Mutations in a minibinder against a viral histone-like protein

The target was a viral histone-like protein from Bacillota.

Target sequence: MSNVVTKKDLAEKLAAECNLTKKDATTYVKFVVDEVVASLTNNDTVDLSGLGKFTITERKARKGINPFTKEEIDIPASNAVRFKPSKALKDAVK

Starting binder sequence: MRRAIRRVVRYMRRKGVPRRIIRKARRRLRRARGNFLAVLVLGIKAMHVADLIAREGKEKAKEYEKIL

The two are predicted to dock like this:
């Protein structure tokens, strides 16, 4: 049975490993997560060596078909987050 | 990356870090701003220095400054 690892769990591990208070470790984990989100929101690429690369991909406006009515519809442009695992990560989980 | 630097500097100010040490951290962060991971590592180091100074007092600031 697998467990979900949360920011809280990472902060606790960081605190234990680096002799930090839980409060301080929480601050540092939050800083990392917030800066990844902020960078992606600014349309930057986030490359975390050993883990992978996060990018923002634009999906351009296009025409689609409503599968129920069969009518053509307009599908607006949107943004999507893409994650490409590093080779190291892929190898590690094999 | 300018946002991350401002955030770290603000954090250090709130913790009462001497201005000279804040300027040193800001200068190093600015030099690294083209490298995402470098900014994160330096940012964490700077915040850690601030936390230590806040807990142990400004008289030990020179000791903790060496972490930067």
């Amino acid at each position: 049975m697998s467990n979900v690892v949360t920011k809280k769990d990472l902060a606790e591990k960081l605190a234990a490993e680096c002799n930090l208070t839980k409060k301080d470790a929480t601050t540092y984990v939050k800083f990392v997560v917030d800066e990844v989100v902020a960078s992606l929101t600014n349309n930057d690429t986030v490359d975390l060596s050993g883990l992978g690369k996060f990018t923002i991909t634009e999906r351009k406006a296009r025409k689609g078909i409503n599968p129920f009515t069969k009518e053509e519809i307009d599908i607006p442009a949107s943004n999507a987050v893409r994650f490409k695992p590093s080779k190291a990560l892929k190898d590690a989980v094999k | 990356m300018r946002r991350a630097i401002r955030r770290v500097v603000r954090y250090m100010r709130r913790k009462g870090v001497p201005r000279r040490i804040i300027r040193k951290a800001r200068r190093r962060l600015r030099r690294a701003r083209g490298n995402f991971l470098a900014v994160l590592v330096l940012g964490i180091k700077a915040m850690h220095v601030a936390d230590l100074i806040a807990r142990e007092g400004k008289e030990k600031a020179k000791e903790y400054e060496k972490i930067l």

All structures and outcomes were computed rather than measured, with each mutation's effect inferred from a prediction of the interface.

Variant 1. F to W at position 36, L to F at position 40 and I to R at position 44 greatly impaired predicted binding relative to the baseline, initially the starting binder. All three sat on binder helix 3. F36 had packed against target E35, V36, V46 and L48, L40 against F31, V32 and E35, and I44 against Y28 and F31. No reliable pose emerged. Added bulk or charge on this largely nonpolar surface may have been responsible.

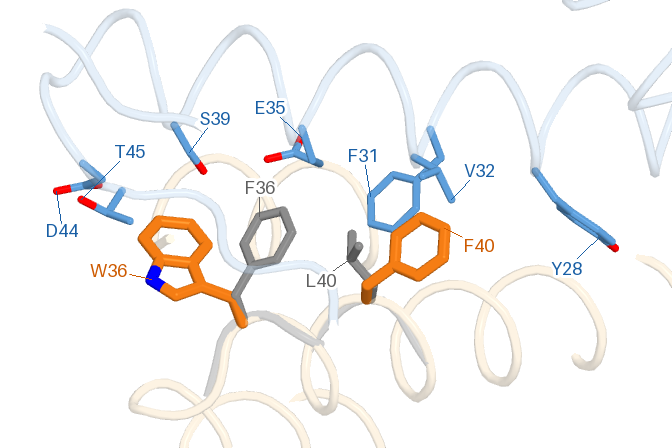
F to W at position 36 and L to F at position 40, overlaid on the baseline pose near target F31, V32 and E35, with old side chains gray, new ones orange and target residues blue. Dashes in these pictures mark polar contacts in a single prediction; only those that persist from model to model count as bonds in the text.

Variant 2. With R to I at position 3, the binder was predicted to bind worse. R3, on helix 1, had only packed against target A38, and the variant's placement was uncertain. That contact did little to explain the loss.

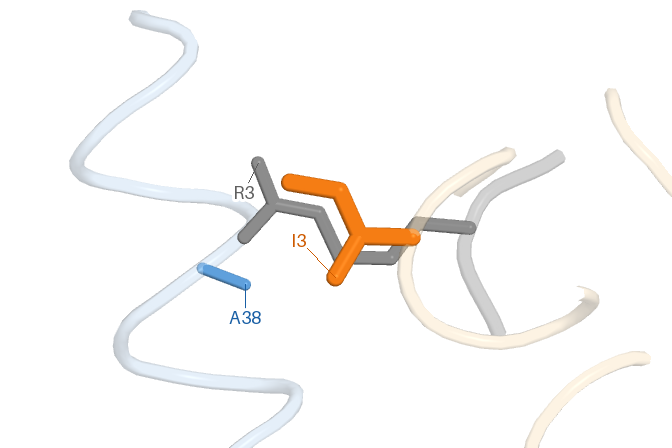
R to I at position 3, beside target A38.

Variant 3. Given R to E at position 7, the complex was predicted to be far less stable. Binder R7, on helix 1, had packed against target F31 and D34 and formed salt bridges with D34 and E35, despite nearby K30. No dependable pose remained, probably because glutamate turned attraction to those acids into repulsion.

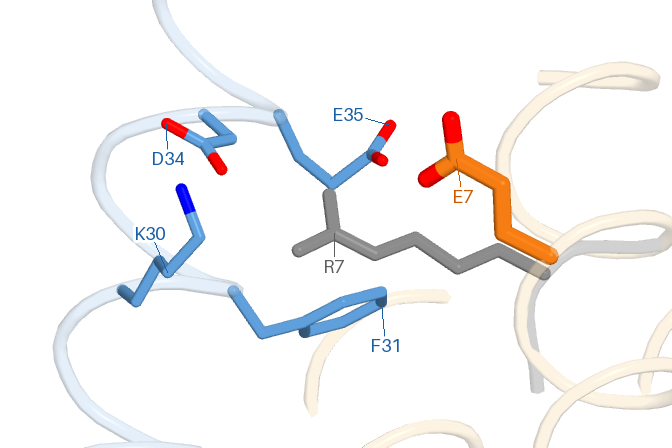
R to E at position 7, with target K30, F31, D34 and E35.

Variant 4. The variant with R to L at position 7, F to L at position 36 and D to E at position 51 showed much poorer predicted binding. Its pose was unresolved. Leucine could not form the salt bridges of binder R7 and offered less surface than F36, while glutamate lengthened a helix 3 side chain that had hydrogen bonded to target Y28 beside the like-charged D24. These effects could not be separated.

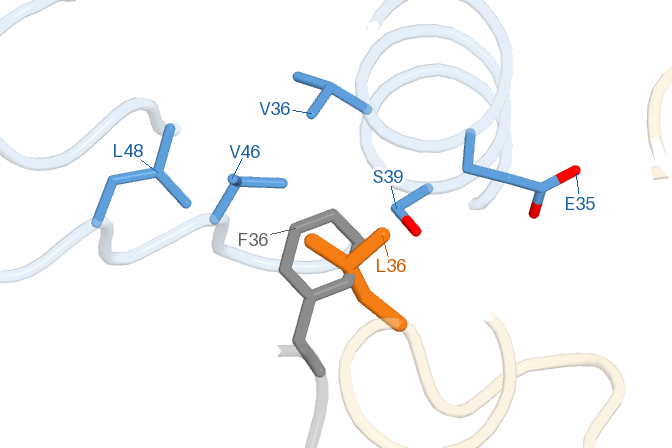
F to L at position 36, with target E35, V36, V46 and L48.

Variant 5. Y to Q at position 11 severely weakened modelled binding. Binder Y11, on helix 1, had packed against target T27, and the variant could not be placed with confidence. The ring may have helped seat this baseline, although that contact alone hardly explained so large a loss.

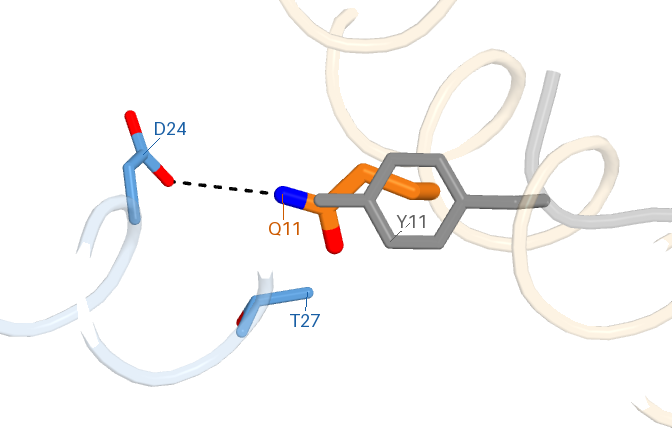
Y to Q at position 11, near target D24 and T27.

Variant 6. When R to H at position 55 was made, the binder was expected to bind worse. Binder R55, on helix 3, had formed a salt bridge with target D24. The new pose was uncertain, but histidine, shorter and mostly neutral, was probably a poor partner for that acid.

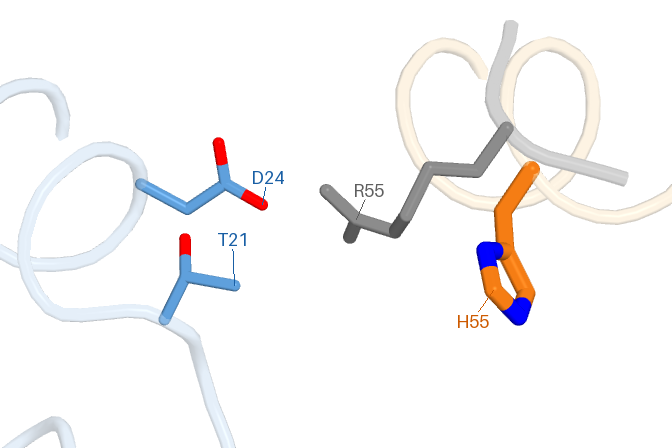
R to H at position 55, near target T21 and D24.

Variant 7. With R to D at position 7, L to F at position 37 and I to Y at position 44, the modelled complex was much less stable. No trustworthy pose was found. Aspartate repeated the charge reversal of variant 3, while rings replaced binder L37, which had packed on target L48, and binder I44, which had lain against Y28 and F31. Repulsion, crowding or both could have contributed.

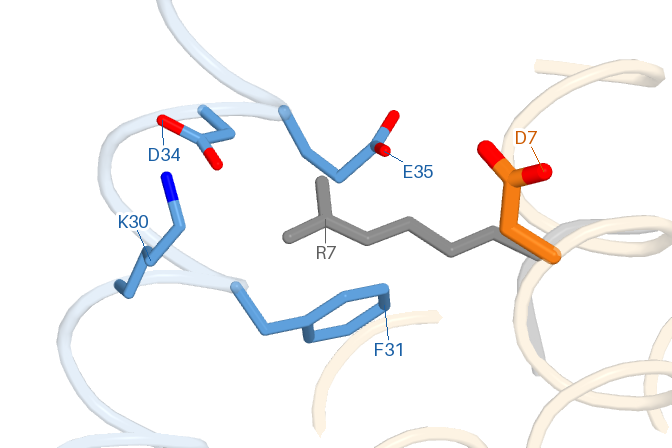
R to D at position 7, overlaid on the baseline pose with target K30, F31, D34 and E35.

Variant 8. The variant carrying R to T at position 7, F to Y at position 36 and R to L at position 55 showed far poorer predicted binding. It had no well-defined pose. It added a hydroxyl to the binder's ring at 36 and removed both arginines that had paired with target D24, D34 and E35. Losing those salt bridges was a plausible cause.

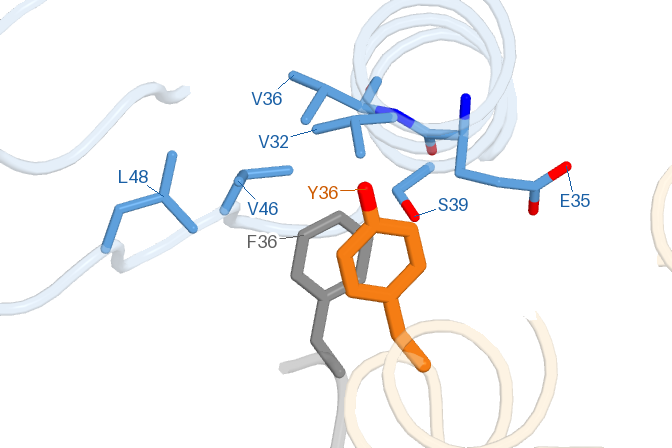
F to Y at position 36, with target E35, V36, S39, V46 and L48.

Variant 9. M to W at position 47 sharply reduced predicted binding. Binder M47, on helix 3, had packed against target Y28 and F31, and the variant settled into no clear pose. Flexible methionine probably fitted against those rings in a way that the large, rigid indole could not.

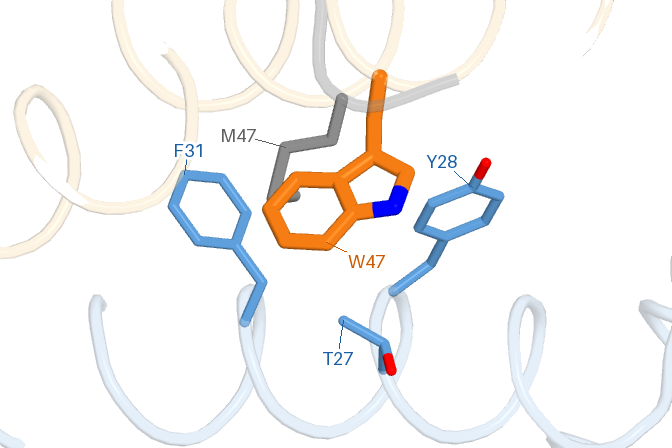
M to W at position 47, with target T27, Y28 and F31.

Variant 10. When F to Y at position 36 was made alone, the binder was predicted to bind better. Like F36, binder Y36 packed against target V46 and L48. It also packed on S39 and hydrogen bonded to S39 and the backbone of E35 and V36, while binder L40 lost contact with V32. The hydroxyl apparently found polar partners at the edge of a nonpolar patch, suggesting that the loss in variant 8 came from the arginine mutations. This became the baseline.

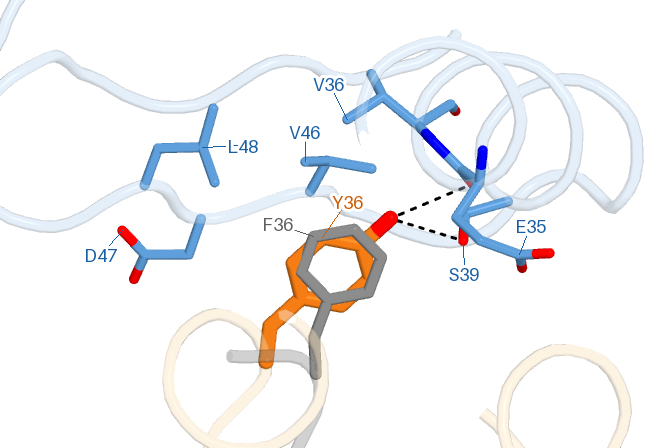
F to Y at position 36, with target E35, V36, S39, V46 and L48.

Variant 11. Given G to S at position 43 and L to K at position 52, both on helix 3, the complex was predicted to be more stable. Binder G43 had only grazed target F31, whereas S43 packed against it. Neither residue at 52 held a steady contact. Elsewhere, binder R3 gained a salt bridge with target E35, R7 lost its bridge to D34, and Y11 and L40 stopped packing on T27 and F31, respectively. Serine may have filled a small gap, but neither mutation was tested alone. Both entered the baseline.

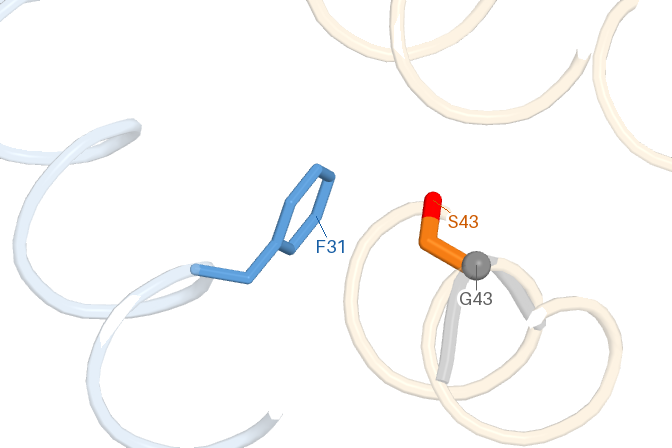
G to S at position 43, beside target F31.

Variant 12. The variant with I to V at position 44 showed essentially unchanged predicted binding. In this baseline, binder I44 packed against target Y28 and V32, and the shorter valine kept only Y28. The V32 contact therefore seemed dispensable. The baseline kept isoleucine.

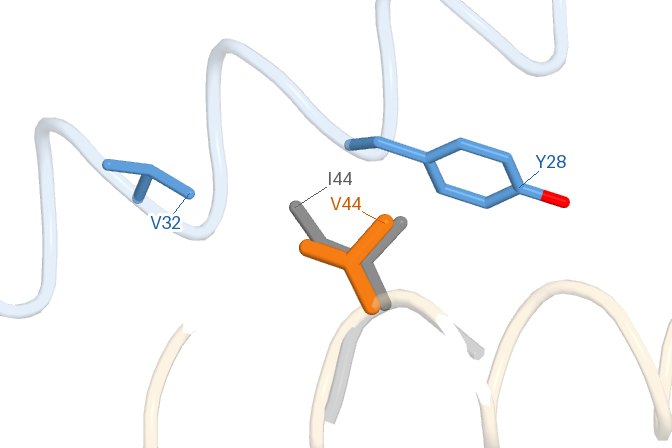
I to V at position 44, with target Y28 and V32.

Variant 13. L to F at position 37 and D to N at position 51 greatly impaired modelled binding. Binder L37 now only brushed target D47, L48 and S49, whereas F37 packed on L48. Binder N51 kept the hydrogen bond to target Y28 and replaced repulsion from D24 with another. The contacts lost in variant 11 returned, but binder Y36 lost its bond to the E35 backbone and its packing on L48, and binder H48 left target L20. The local gains may have come at the cost of unseating Y36.

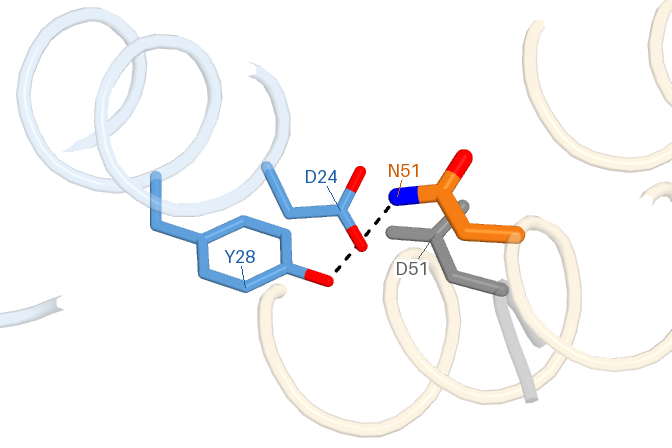
D to N at position 51, with target D24 and Y28.

Variant 14. With only L to F at position 37, the binder was predicted to bind far worse. Binder F37 merely skimmed target D47, where leucine had lightly touched D47, L48 and S49. These faint contacts did not explain the drop. The mutation could, however, have accounted for the loss in variant 13, leaving the effect of N51 unknown.

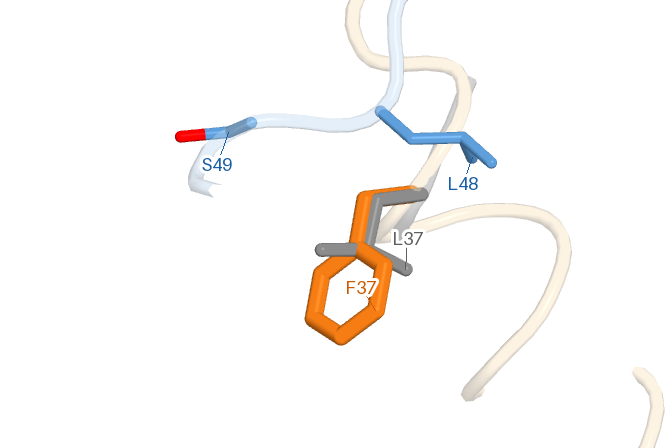
L to F at position 37, near target L48 and S49.

Variant 15. After R to F at position 7, Y to H at position 11 and M to W at position 47, the computed complex was far less stable. Its pose was unreliable. Binder R7 had still paired with target E35 and packed on F31, whereas Y11 scarcely reached T27. Losing the salt bridge and again placing tryptophan against target Y28 and F31 were both plausible causes.

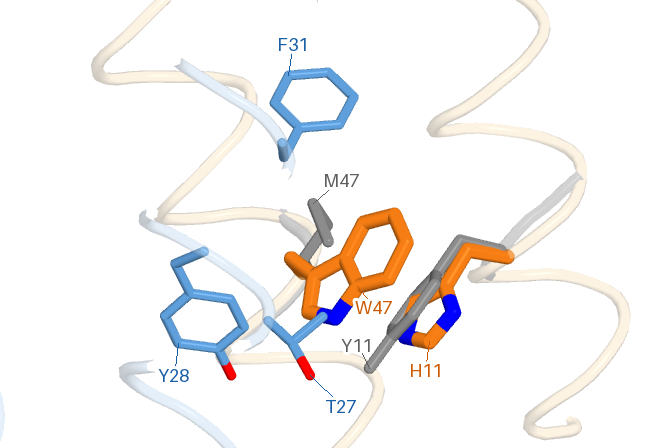
M to W at position 47 and Y to H at position 11, overlaid on the baseline pose with target T27, Y28 and F31.

Variant 16. The variant with A to L at position 4 and Y to P at position 11 showed much poorer predicted binding. No convincing pose resulted. Binder A4 had packed against target E35, where leucine may not have fitted. Y11 had contributed little contact, but proline could have disrupted helix 1.

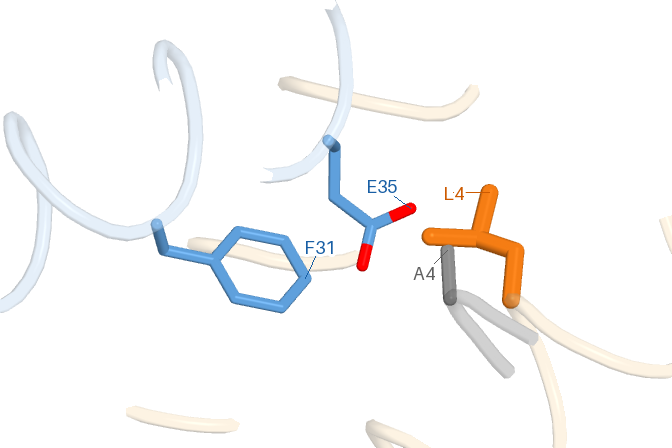
A to L at position 4, near target F31 and E35.

Variant 17. I to Q at position 44 and D to I at position 51 strongly reduced predicted binding. The variant could not be reliably positioned. Glutamine put a polar group where binder I44 had packed on target Y28 and V32, and isoleucine could not keep the hydrogen bond from binder D51 to Y28. Either might have outweighed any relief of repulsion from target D24.

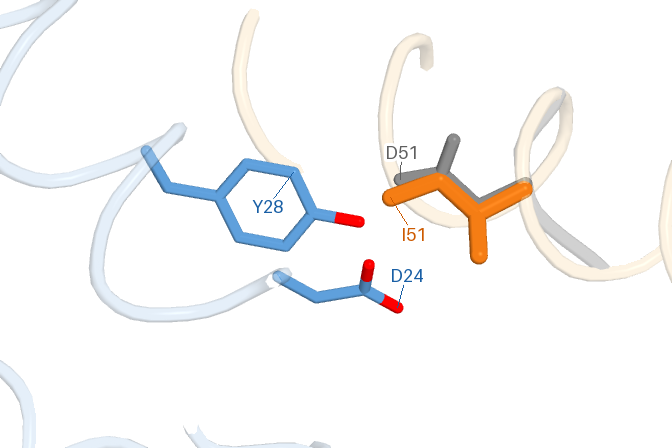
D to I at position 51, overlaid on the baseline pose with target D24 and Y28.

Variant 18. When Y to R at position 11, I to V at position 44 and H to I at position 48 were combined, the binder was expected to bind better. Binder R11, like tyrosine, hardly touched target T27, and V44 again kept Y28 but not V32. On helix 3, I48 packed against target L20 and Y28 as histidine had, and binder K52 gained a hydrogen bond to the backbone of target N19. Since V44 alone had been neutral, the gain probably involved position 11 or 48. All three mutations entered the baseline.

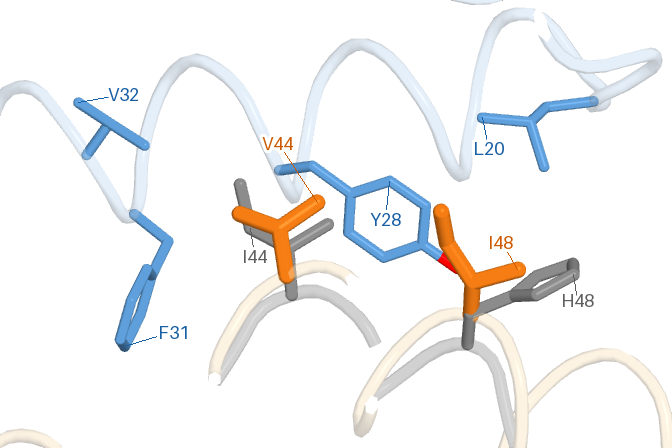
H to I at position 48 and I to V at position 44, with target L20, Y28, F31 and V32.

Variant 19. With the reversion I to H at position 48, the complex was predicted to be less stable. Binder H48 still packed against target L20 and Y28, but the bond from binder K52 to the N19 backbone disappeared. This isolated a contribution from isoleucine, whose nonpolar side chain may have suited that surface better and brought K52 within reach of the target loop. The baseline kept I48.

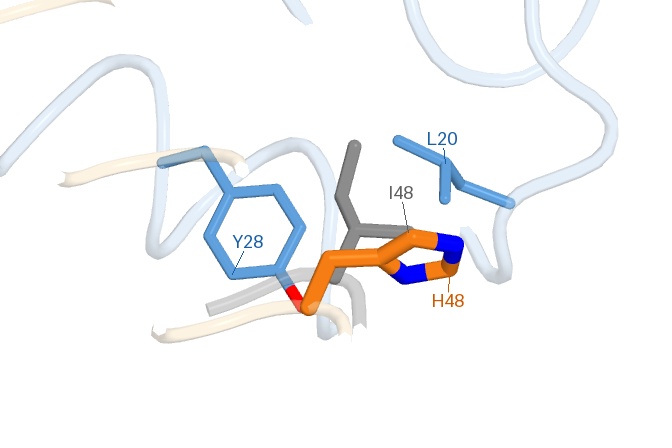
I to H at position 48, with target L20 and Y28.

The best design was variant 18, which carried R11, Y36, S43, V44, I48 and K52. It had a confidently modelled interface and was predicted to bind far better than the starting binder.

Final binder sequence: MRRAIRRVVRRMRRKGVPRRIIRKARRRLRRARGNYLAVLVLSVKAMIVADKIAREGKEKAKEYEKIL

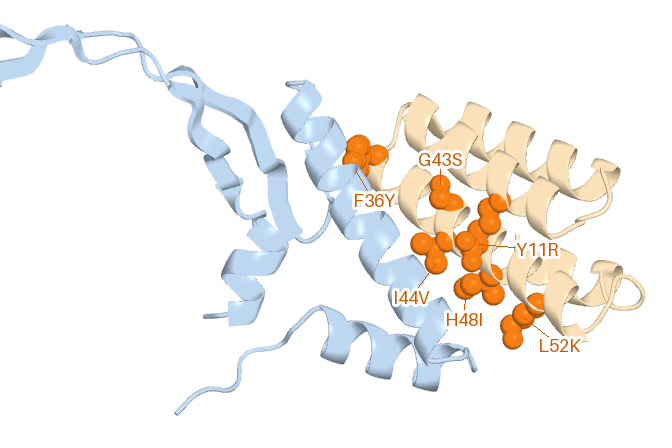
The final complex, with the target pale blue, the binder pale orange and side chains that differ from the start as orange spheres.

The predictions favored a binder that covered target Y28 and F31 with small or medium, mostly nonpolar side chains: V8, S43, valine or isoleucine at 44, M47 and I48, the last also reaching target L20. At binder position 36 they favored tyrosine, which combined packing on target V46 and L48 with hydrogen bonds to S39 and the E35 backbone.

Around this core, they favored arginines facing the target's acids, with binder R3 and R7 at E35 and R55 at D24. Binder A4 and L40 also packed on E35, D51 hydrogen bonded to Y28, and K52 reached the N19 backbone, although their individual contributions were not isolated.

The predictions disfavored replacing those arginines, especially with an acid at 7, and placing phenylalanine at 37 or tryptophan at 47. Glutamine at 11 was costly in the starting binder, although the final design accommodated arginine there. Leucine at 4, proline at 11 and polar or bulky residues at 44 appeared only in combinations, so the case against them was less certain.